# Side-chain changes in a minibinder for ribosomal protein uL23

The target was large ribosomal subunit protein uL23 from Pelotomaculum thermopropionicum: MKDPRDILRKPVVTEKSTSLLQDNKYTFIVDPRANKTEIKEAVEKIFKVKVEKVNTMRVKGRIKRVRNIPGKTPDYKKAIVKLRQGDKIELFEGM

The starting design was an 85-residue minibinder: SQEEADNQEVLQQLIELLRKMARKLEREAGGGGAEYRRALRRALRAAEEAKRRRAPRIVVILVYLYVLHTVSAVRQYLKRLREAQ

Folding the sequences together gives this model.
């Protein structure tokens, strides 16, 4: 059983992902071993929302630009999470 | 760590996005949109504070959501301004 916080790795901050907010869609880099159900549960638990749909895609990691490092940039999984209509993630106020 | 480096990179990207939006608002709203300028400033403070404190991943994601919501509101405002002209 994976910790929900280990499933969501980082948000994707691009013009495309920002535009998806109009459709109530949020984009994250997630654990490549996580399936749609695990991703849905993680988002729902962490943000106290209901997820309507999760789409995932495998994205090729950086092409071997690592000069003298034996490790490779691994492929990663991107998830686009659509929240149920009317649900909003509570904003951080008074910080 | 790699997680901490990723978090700092995301926060820096959000700061740069907010600064870009603030400049766009100033250019296109000509002094209008004070509420949106305040919203961008609040979001910028939140992202900068999270970066200073080396906030954990959950907080970084919450800041990301807050920033995107703010940017979306500003973009909608600017769209309405363009359509009114």
């Amino acid at each position: 059983m994976k910790d929900p916080r280990d499933i969501l790795r980082k948000p994707v901050v691009t013009e495309k992902s920002t535009s998806l907010l109009q459709d109530n869609k949020y984009t994250f880099i997630v654990d490549p071993r996580a399936n749609k159900t695990e991703i849905k549960e993680a988002v729902e638990k962490i943000f106290k929302v209901k997820v309507e749909k999760v789409n995932t895609m495998r994205v090729k990691g950086r092409i071997k630009r690592v000069r003298n490092i034996p490790g490779k940039t691994p492929d990663y999984k991107k998830a686009i999470v659509k929240l149920r209509q009317g649900d909003k993630i509570e904003l951080f106020e008074g910080m | 760590s790699q997680e901490e480096a990723d978090n700092q990179e995301v926060l820096q990207q959000l700061i740069e996005l907010l600064r870009k939006m603030a400049r766009k608002l100033e250019r296109e709203a000509g002094g209008g949109g004070a509420e949106y300028r305040r919203a961008l400033r609040r979001a910028l403070r939140a992202a900068e504070e999270a970066k200073r404190r080396r906030a954990p991943r959950i907080v970084v994601i919450l800041v990301y959501l807050y920033v995107l919501h703010t940017v979306s509101a500003v973009r909608q405002y600017l769209k309405r301004l363009r359509e009114a002209q």

The site centred on a hydrophobic target surface formed by Pro11, Val13, Tyr26, Phe28, Phe47 and Ile89, bordered by a helix bearing Thr18, Leu21 and Gln22. The binder's third helix lay across this surface, while its first helix met target Lys10, Pro11 and Val13. All structures and binding outcomes came from computational prediction rather than measurement. Each variant was compared with the baseline, the best design up to that point.

## 1. Positions 17, 57 and 65

Changing leucine 17 to glutamate, arginine 57 to alanine and leucine 65 to lysine was likely a setback. The variant could not be placed reliably on the target. Binder Leu17 had been peripheral, but Arg57 had hydrogen-bonded to the target backbone at Arg5 and Leu8, and binder Leu65 had rested against target Tyr26, Phe47 and Ile89. Losing those bonds or burying a charge could each have been costly. The starting design remained the baseline.

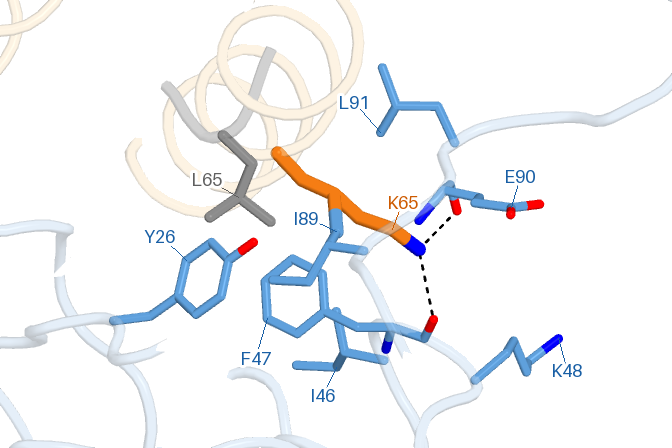
Leucine 65 to lysine, with the old side chain gray, the new one orange, and target residues including Tyr26, Phe47 and Ile89 blue. In every panel, a dashed line is a polar contact in that particular model; the text goes by what most predictions agree on, which may be fewer bonds.

## 2. Positions 65 and 69

Incorporating leucine 65 to isoleucine and histidine 69 to glutamine was predicted to boost affinity, and both were kept. Ile65 stayed in the hydrophobic patch, trading target Tyr26 for Phe28. Whereas His69 had only grazed the target, Gln69 met its Tyr26 and Lys88 and hydrogen-bonded to its backbone at Asp87 and Ile89. Either third-helix change could have supplied the gain.

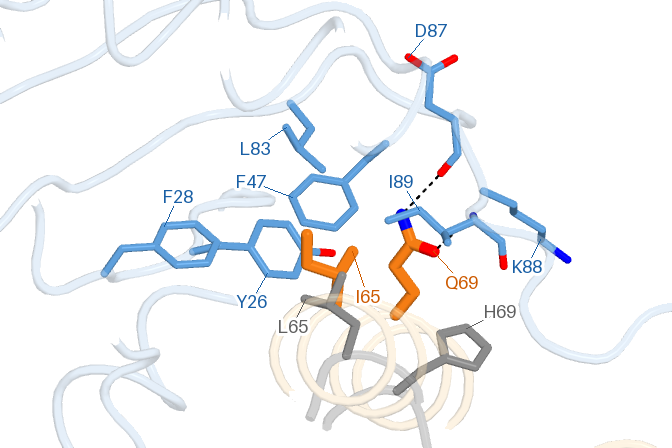
Leucine 65 to isoleucine and histidine 69 to glutamine, with target Tyr26, Phe28, Asp87 and Ile89.

## 3. Position 75

In silico, arginine 75 to methionine raised affinity greatly, setting a new baseline. Late in the third helix, the arginine had hydrogen-bonded to the backbone of target Thr18. Methionine lay against target Gln22 instead, and binder Leu17 settled onto target Thr18. An uncharged side chain may have suited this edge because it costs less to withdraw from water.

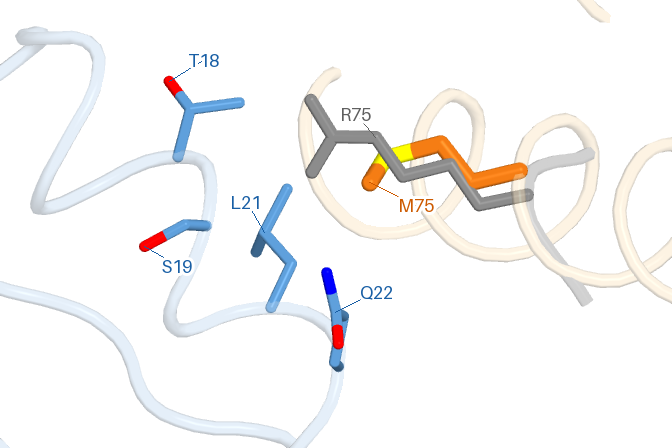
Arginine 75 to methionine, with target Thr18, Leu21 and Gln22.

## 4. Positions 6, 42 and 61

Aspartate 6 to glutamine, arginine 42 to tyrosine and isoleucine 61 to alanine probably made a far worse binder, and were discarded. Ile61 had reached target Leu8, Pro11, Phe28 and Phe47, none of which the short alanine held. Gln6 gave up a salt bridge to target Lys10, while position 42 stayed outside the interface. Both a hydrophobic cavity and a lost charge pair were plausible causes.

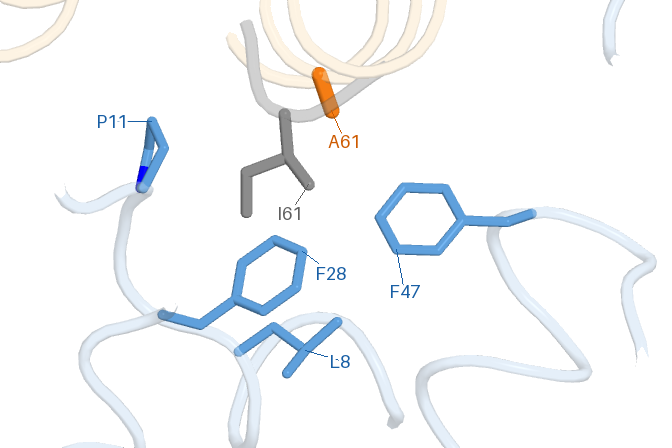
Isoleucine 61 to alanine, with target Leu8, Pro11, Phe28 and Phe47.

## 5. Positions 10, 64 and 68

Changing valine 10 to threonine, tyrosine 64 to tryptophan and leucine 68 to methionine was likely a major setback, so the baseline stood. Trp64 lost the tyrosine's hydrogen bonds to the target backbone at Val12 and Thr27. Thr10 lost target Lys10, and Met68 exchanged target Tyr26 for Val13. Binder Ile61 also lost some packing, suggesting that the bulky indole disturbed its neighbours, although the three effects could not be separated here.

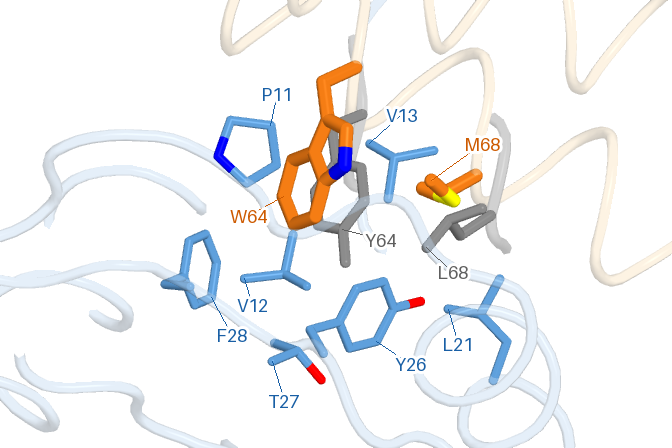
Tyrosine 64 to tryptophan and leucine 68 to methionine, with target Val12, Leu21, Tyr26 and Thr27.

## 6. Positions 61, 65 and 72

Incorporating isoleucine 61 to leucine, isoleucine 65 to leucine and serine 72 to arginine was expected to strengthen binding, and all three entered the baseline. Leu61 kept the same partners, and the restored Leu65 reached target Leu83 in place of Phe28. Serine had scarcely met target Leu21, whereas the longer arginine lay against it, hydrogen-bonded to its backbone and extended to target Asn24. Wider coverage or a closer central fit could have helped.

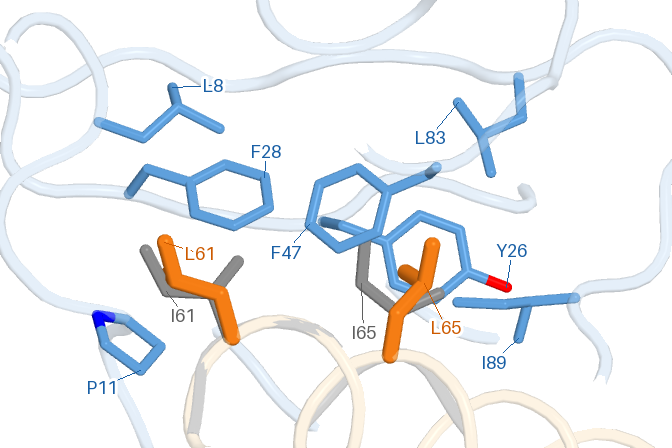
Isoleucines 61 and 65 to leucine, with target Pro11, Phe28, Phe47 and Leu83.

## 7. Position 72

In the model, arginine 72 to proline lowered affinity sharply, and it was rejected. Proline still touched target Leu21 but lost the hydrogen bond and the contact with target Asn24. The binder shifted, and its Leu62, Leu65 and Gln69 each lost packing. Lacking a backbone amide hydrogen, proline probably distorted the third helix.

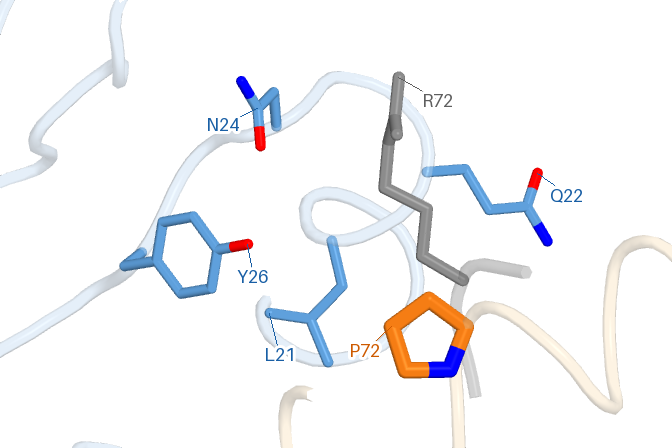
Arginine 72 to proline, with target Leu21 and Asn24.

## 8. Positions 14 and 49

Leucine 14 to aspartate with glutamate 49 to lysine probably gave a worse binder, and neither was kept. In the first helix, Leu14 had covered target Val13, which the charged aspartate hardly reached. Lys49, in the second helix, gained packing and a backbone hydrogen bond at target Met95. The lost hydrophobic contact may have outweighed this addition.

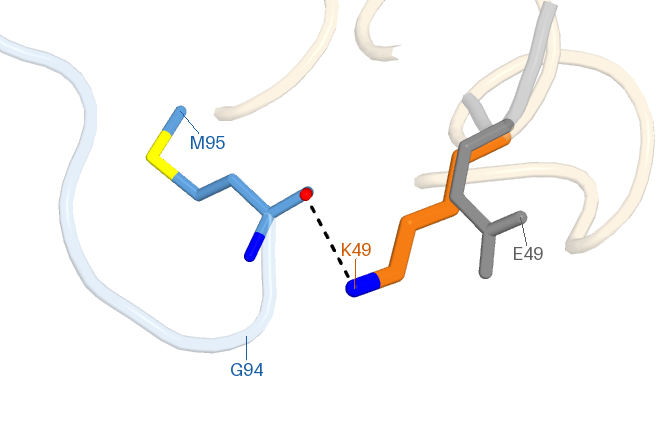
Glutamate 49 to lysine, with target Gly94 and Met95.

## 9. Positions 20, 62 and 69

Changing lysine 20 to asparagine, leucine 62 to isoleucine and glutamine 69 to arginine was likely a setback, and the baseline held. Leu62 had engaged target Phe47, Ile89 and Met95, but isoleucine merely brushed Phe47. Arg69 lost the glutamine's packing and backbone hydrogen bonds. Position 20 had no lasting contact in either form, so poor fit at 62 or 69 seemed the likelier cause.

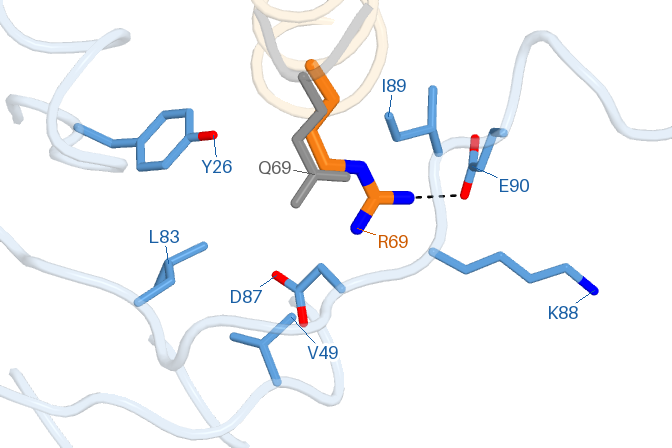
Glutamine 69 to arginine, with target Tyr26, Asp87 and Ile89.

## 10. Position 68

Incorporating leucine 68 to methionine was predicted to increase affinity, and it was carried forward. Both side chains touched target Leu21 and Tyr26. Binder Tyr64 gained contact with target Tyr26 but lost its hydrogen bond to target Val12, so the contacts did not clearly explain the gain. This isolated result suggested that variant 5 had suffered from its other changes.

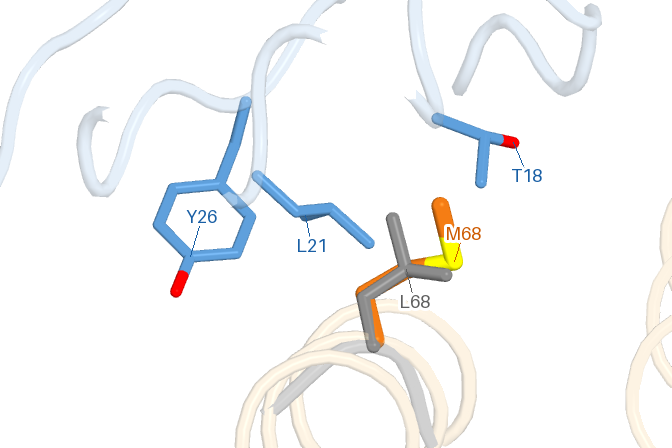
Leucine 68 to methionine, with target Thr18, Leu21 and Tyr26.

## 11. Position 46

In silico, alanine 46 to tyrosine left affinity about the same, and alanine stayed. The larger ring reached from the second helix onto target Leu91, which alanine had only skimmed. Extra contact at this margin apparently added little.

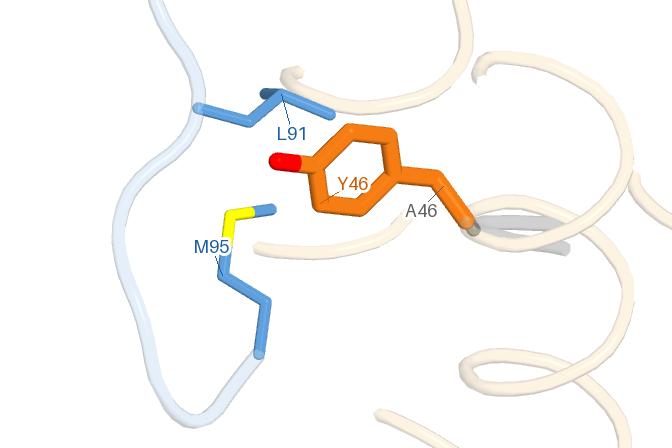
Alanine 46 to tyrosine, with target Leu91 and Met95.

## 12. Position 69

Glutamine 69 to methionine was probably a neutral change, and was not adopted. Methionine gave up the hydrogen bonds to the target backbone at Asp87 and Ile89 but lay against target Tyr26 and Ile89. Binder Arg72 also gained a hydrogen bond to target Asn24. The new interactions may have balanced the lost ones.

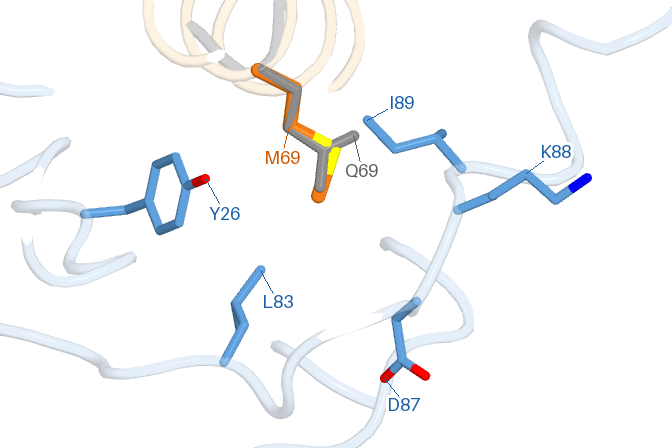
Glutamine 69 to methionine, with target Tyr26, Asp87 and Ile89.

## 13. Positions 17, 42 and 45

Changing leucine 17 to tyrosine, arginine 42 to lysine and arginine 45 to glutamine likely made little difference, leaving the baseline in place. Tyr17 met target Thr18 as leucine had, and the two second-helix positions remained clear of the interface. A salt bridge between binder Glu9 and target Lys10 disappeared without evident net cost.

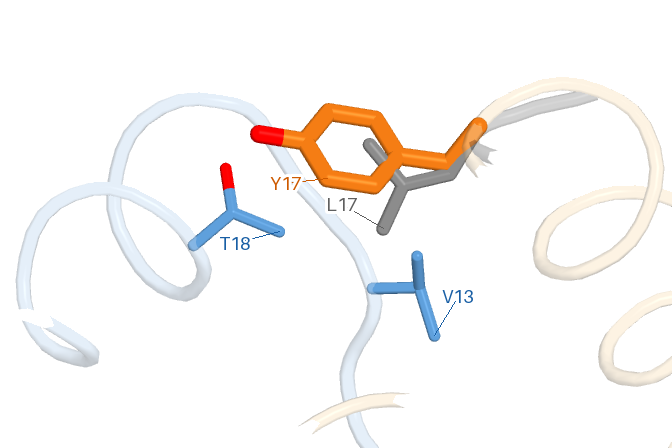
Leucine 17 to tyrosine, with target Val13 and Thr18.

## 14. Positions 64, 69 and 72

Incorporating tyrosine 64 to lysine, glutamine 69 to aspartate and arginine 72 to isoleucine was predicted to reduce affinity severely, and none was retained. No dependable bound arrangement emerged. The original residues had all combined packing with hydrogen bonds to the target backbone. Replacing them together, while bringing charges to a largely hydrophobic surface, probably undermined the third helix's hold.

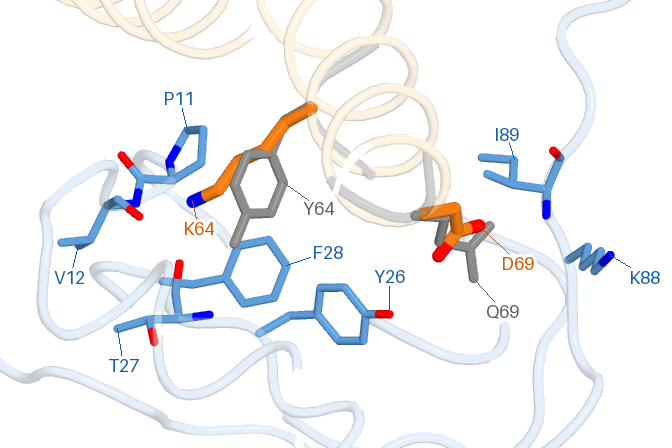
Tyrosine 64 to lysine and glutamine 69 to aspartate, superimposed on the baseline's pose, with target Pro11, Tyr26, Phe28 and Ile89.

## 15. Positions 46 and 64

In the model, alanine 46 to arginine with tyrosine 64 to glutamine lowered affinity greatly, and both were dropped. Arg46 reached target Met95. Gln64 kept only target Pro11, losing Val13, Tyr26, Phe28 and the backbone hydrogen bond at Thr27. Removal of the central ring was the likelier cause, though it was not tested alone.

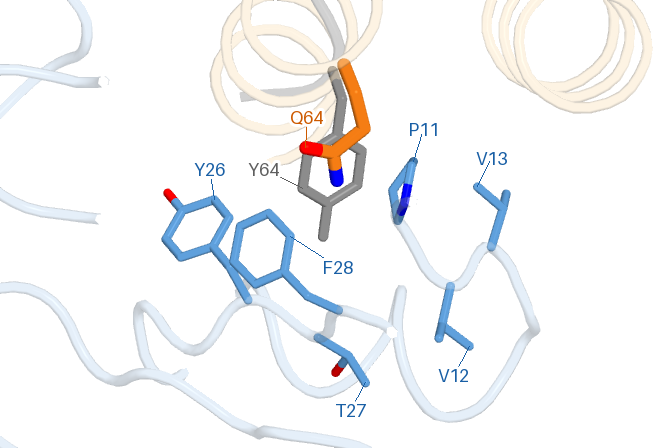
Tyrosine 64 to glutamine, with target Pro11, Val13, Tyr26, Thr27 and Phe28.

## 16. Positions 48 and 69

Glutamate 48 to glutamine with glutamine 69 to methionine was probably neutral, and the baseline was unchanged. Position 48 made no stable contact either way. This time Met69 met target Phe92, as did binder Tyr66, again suggesting that nonpolar packing could replace the hydrogen bonds of Gln69.

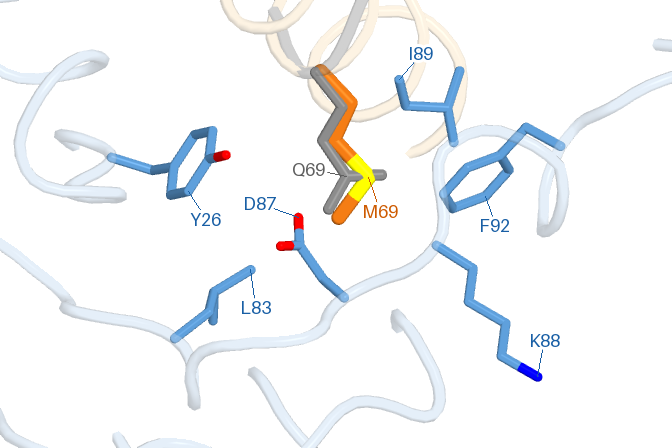
Glutamine 69 to methionine, with target Tyr26, Ile89 and Phe92.

## The resulting design

The best design, predicted to bind far better than the start, was variant 10: SQEEADNQEVLQQLIELLRKMARKLEREAGGGGAEYRRALRRALRAAEEAKRRRAPRIVVLLVYLYVMQTVRAVMQYLKRLREAQ

It differed from the start at Leu61, Met68, Gln69, Arg72 and Met75, all in the third helix, and its interface was modelled with confidence.

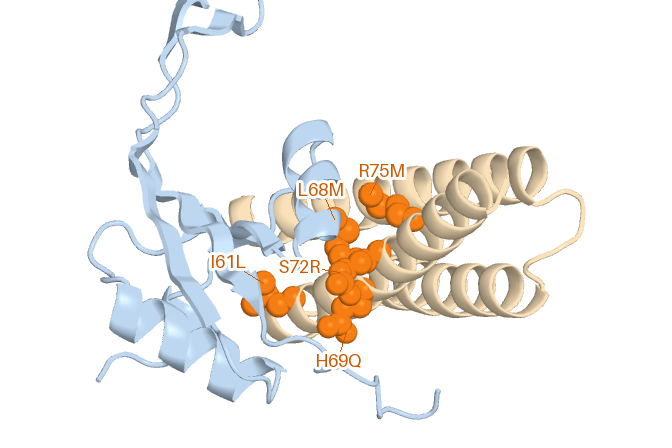
The final complex, with the target pale blue, the binder pale orange and side chains differing from the start as orange spheres.

The predictions favored a hydrophobic third-helix face, with binder Leu61, Leu62 and Leu65 gathered around target Phe47, and binder Tyr64 supplying both an aromatic ring and a hydrogen bond to the target backbone. Farther along the binder, they favored methionine at 68 and especially 75, glutamine or methionine at 69, and a long arginine at 72. In the first helix, Asp6, Val10 and Leu14 supported the interface with a salt bridge and nonpolar packing.

They disfavored proline at binder position 72. On the less certain evidence of combined changes, they also argued against replacing Tyr64, shrinking Leu61, or placing charged side chains at 14, 65 or 69.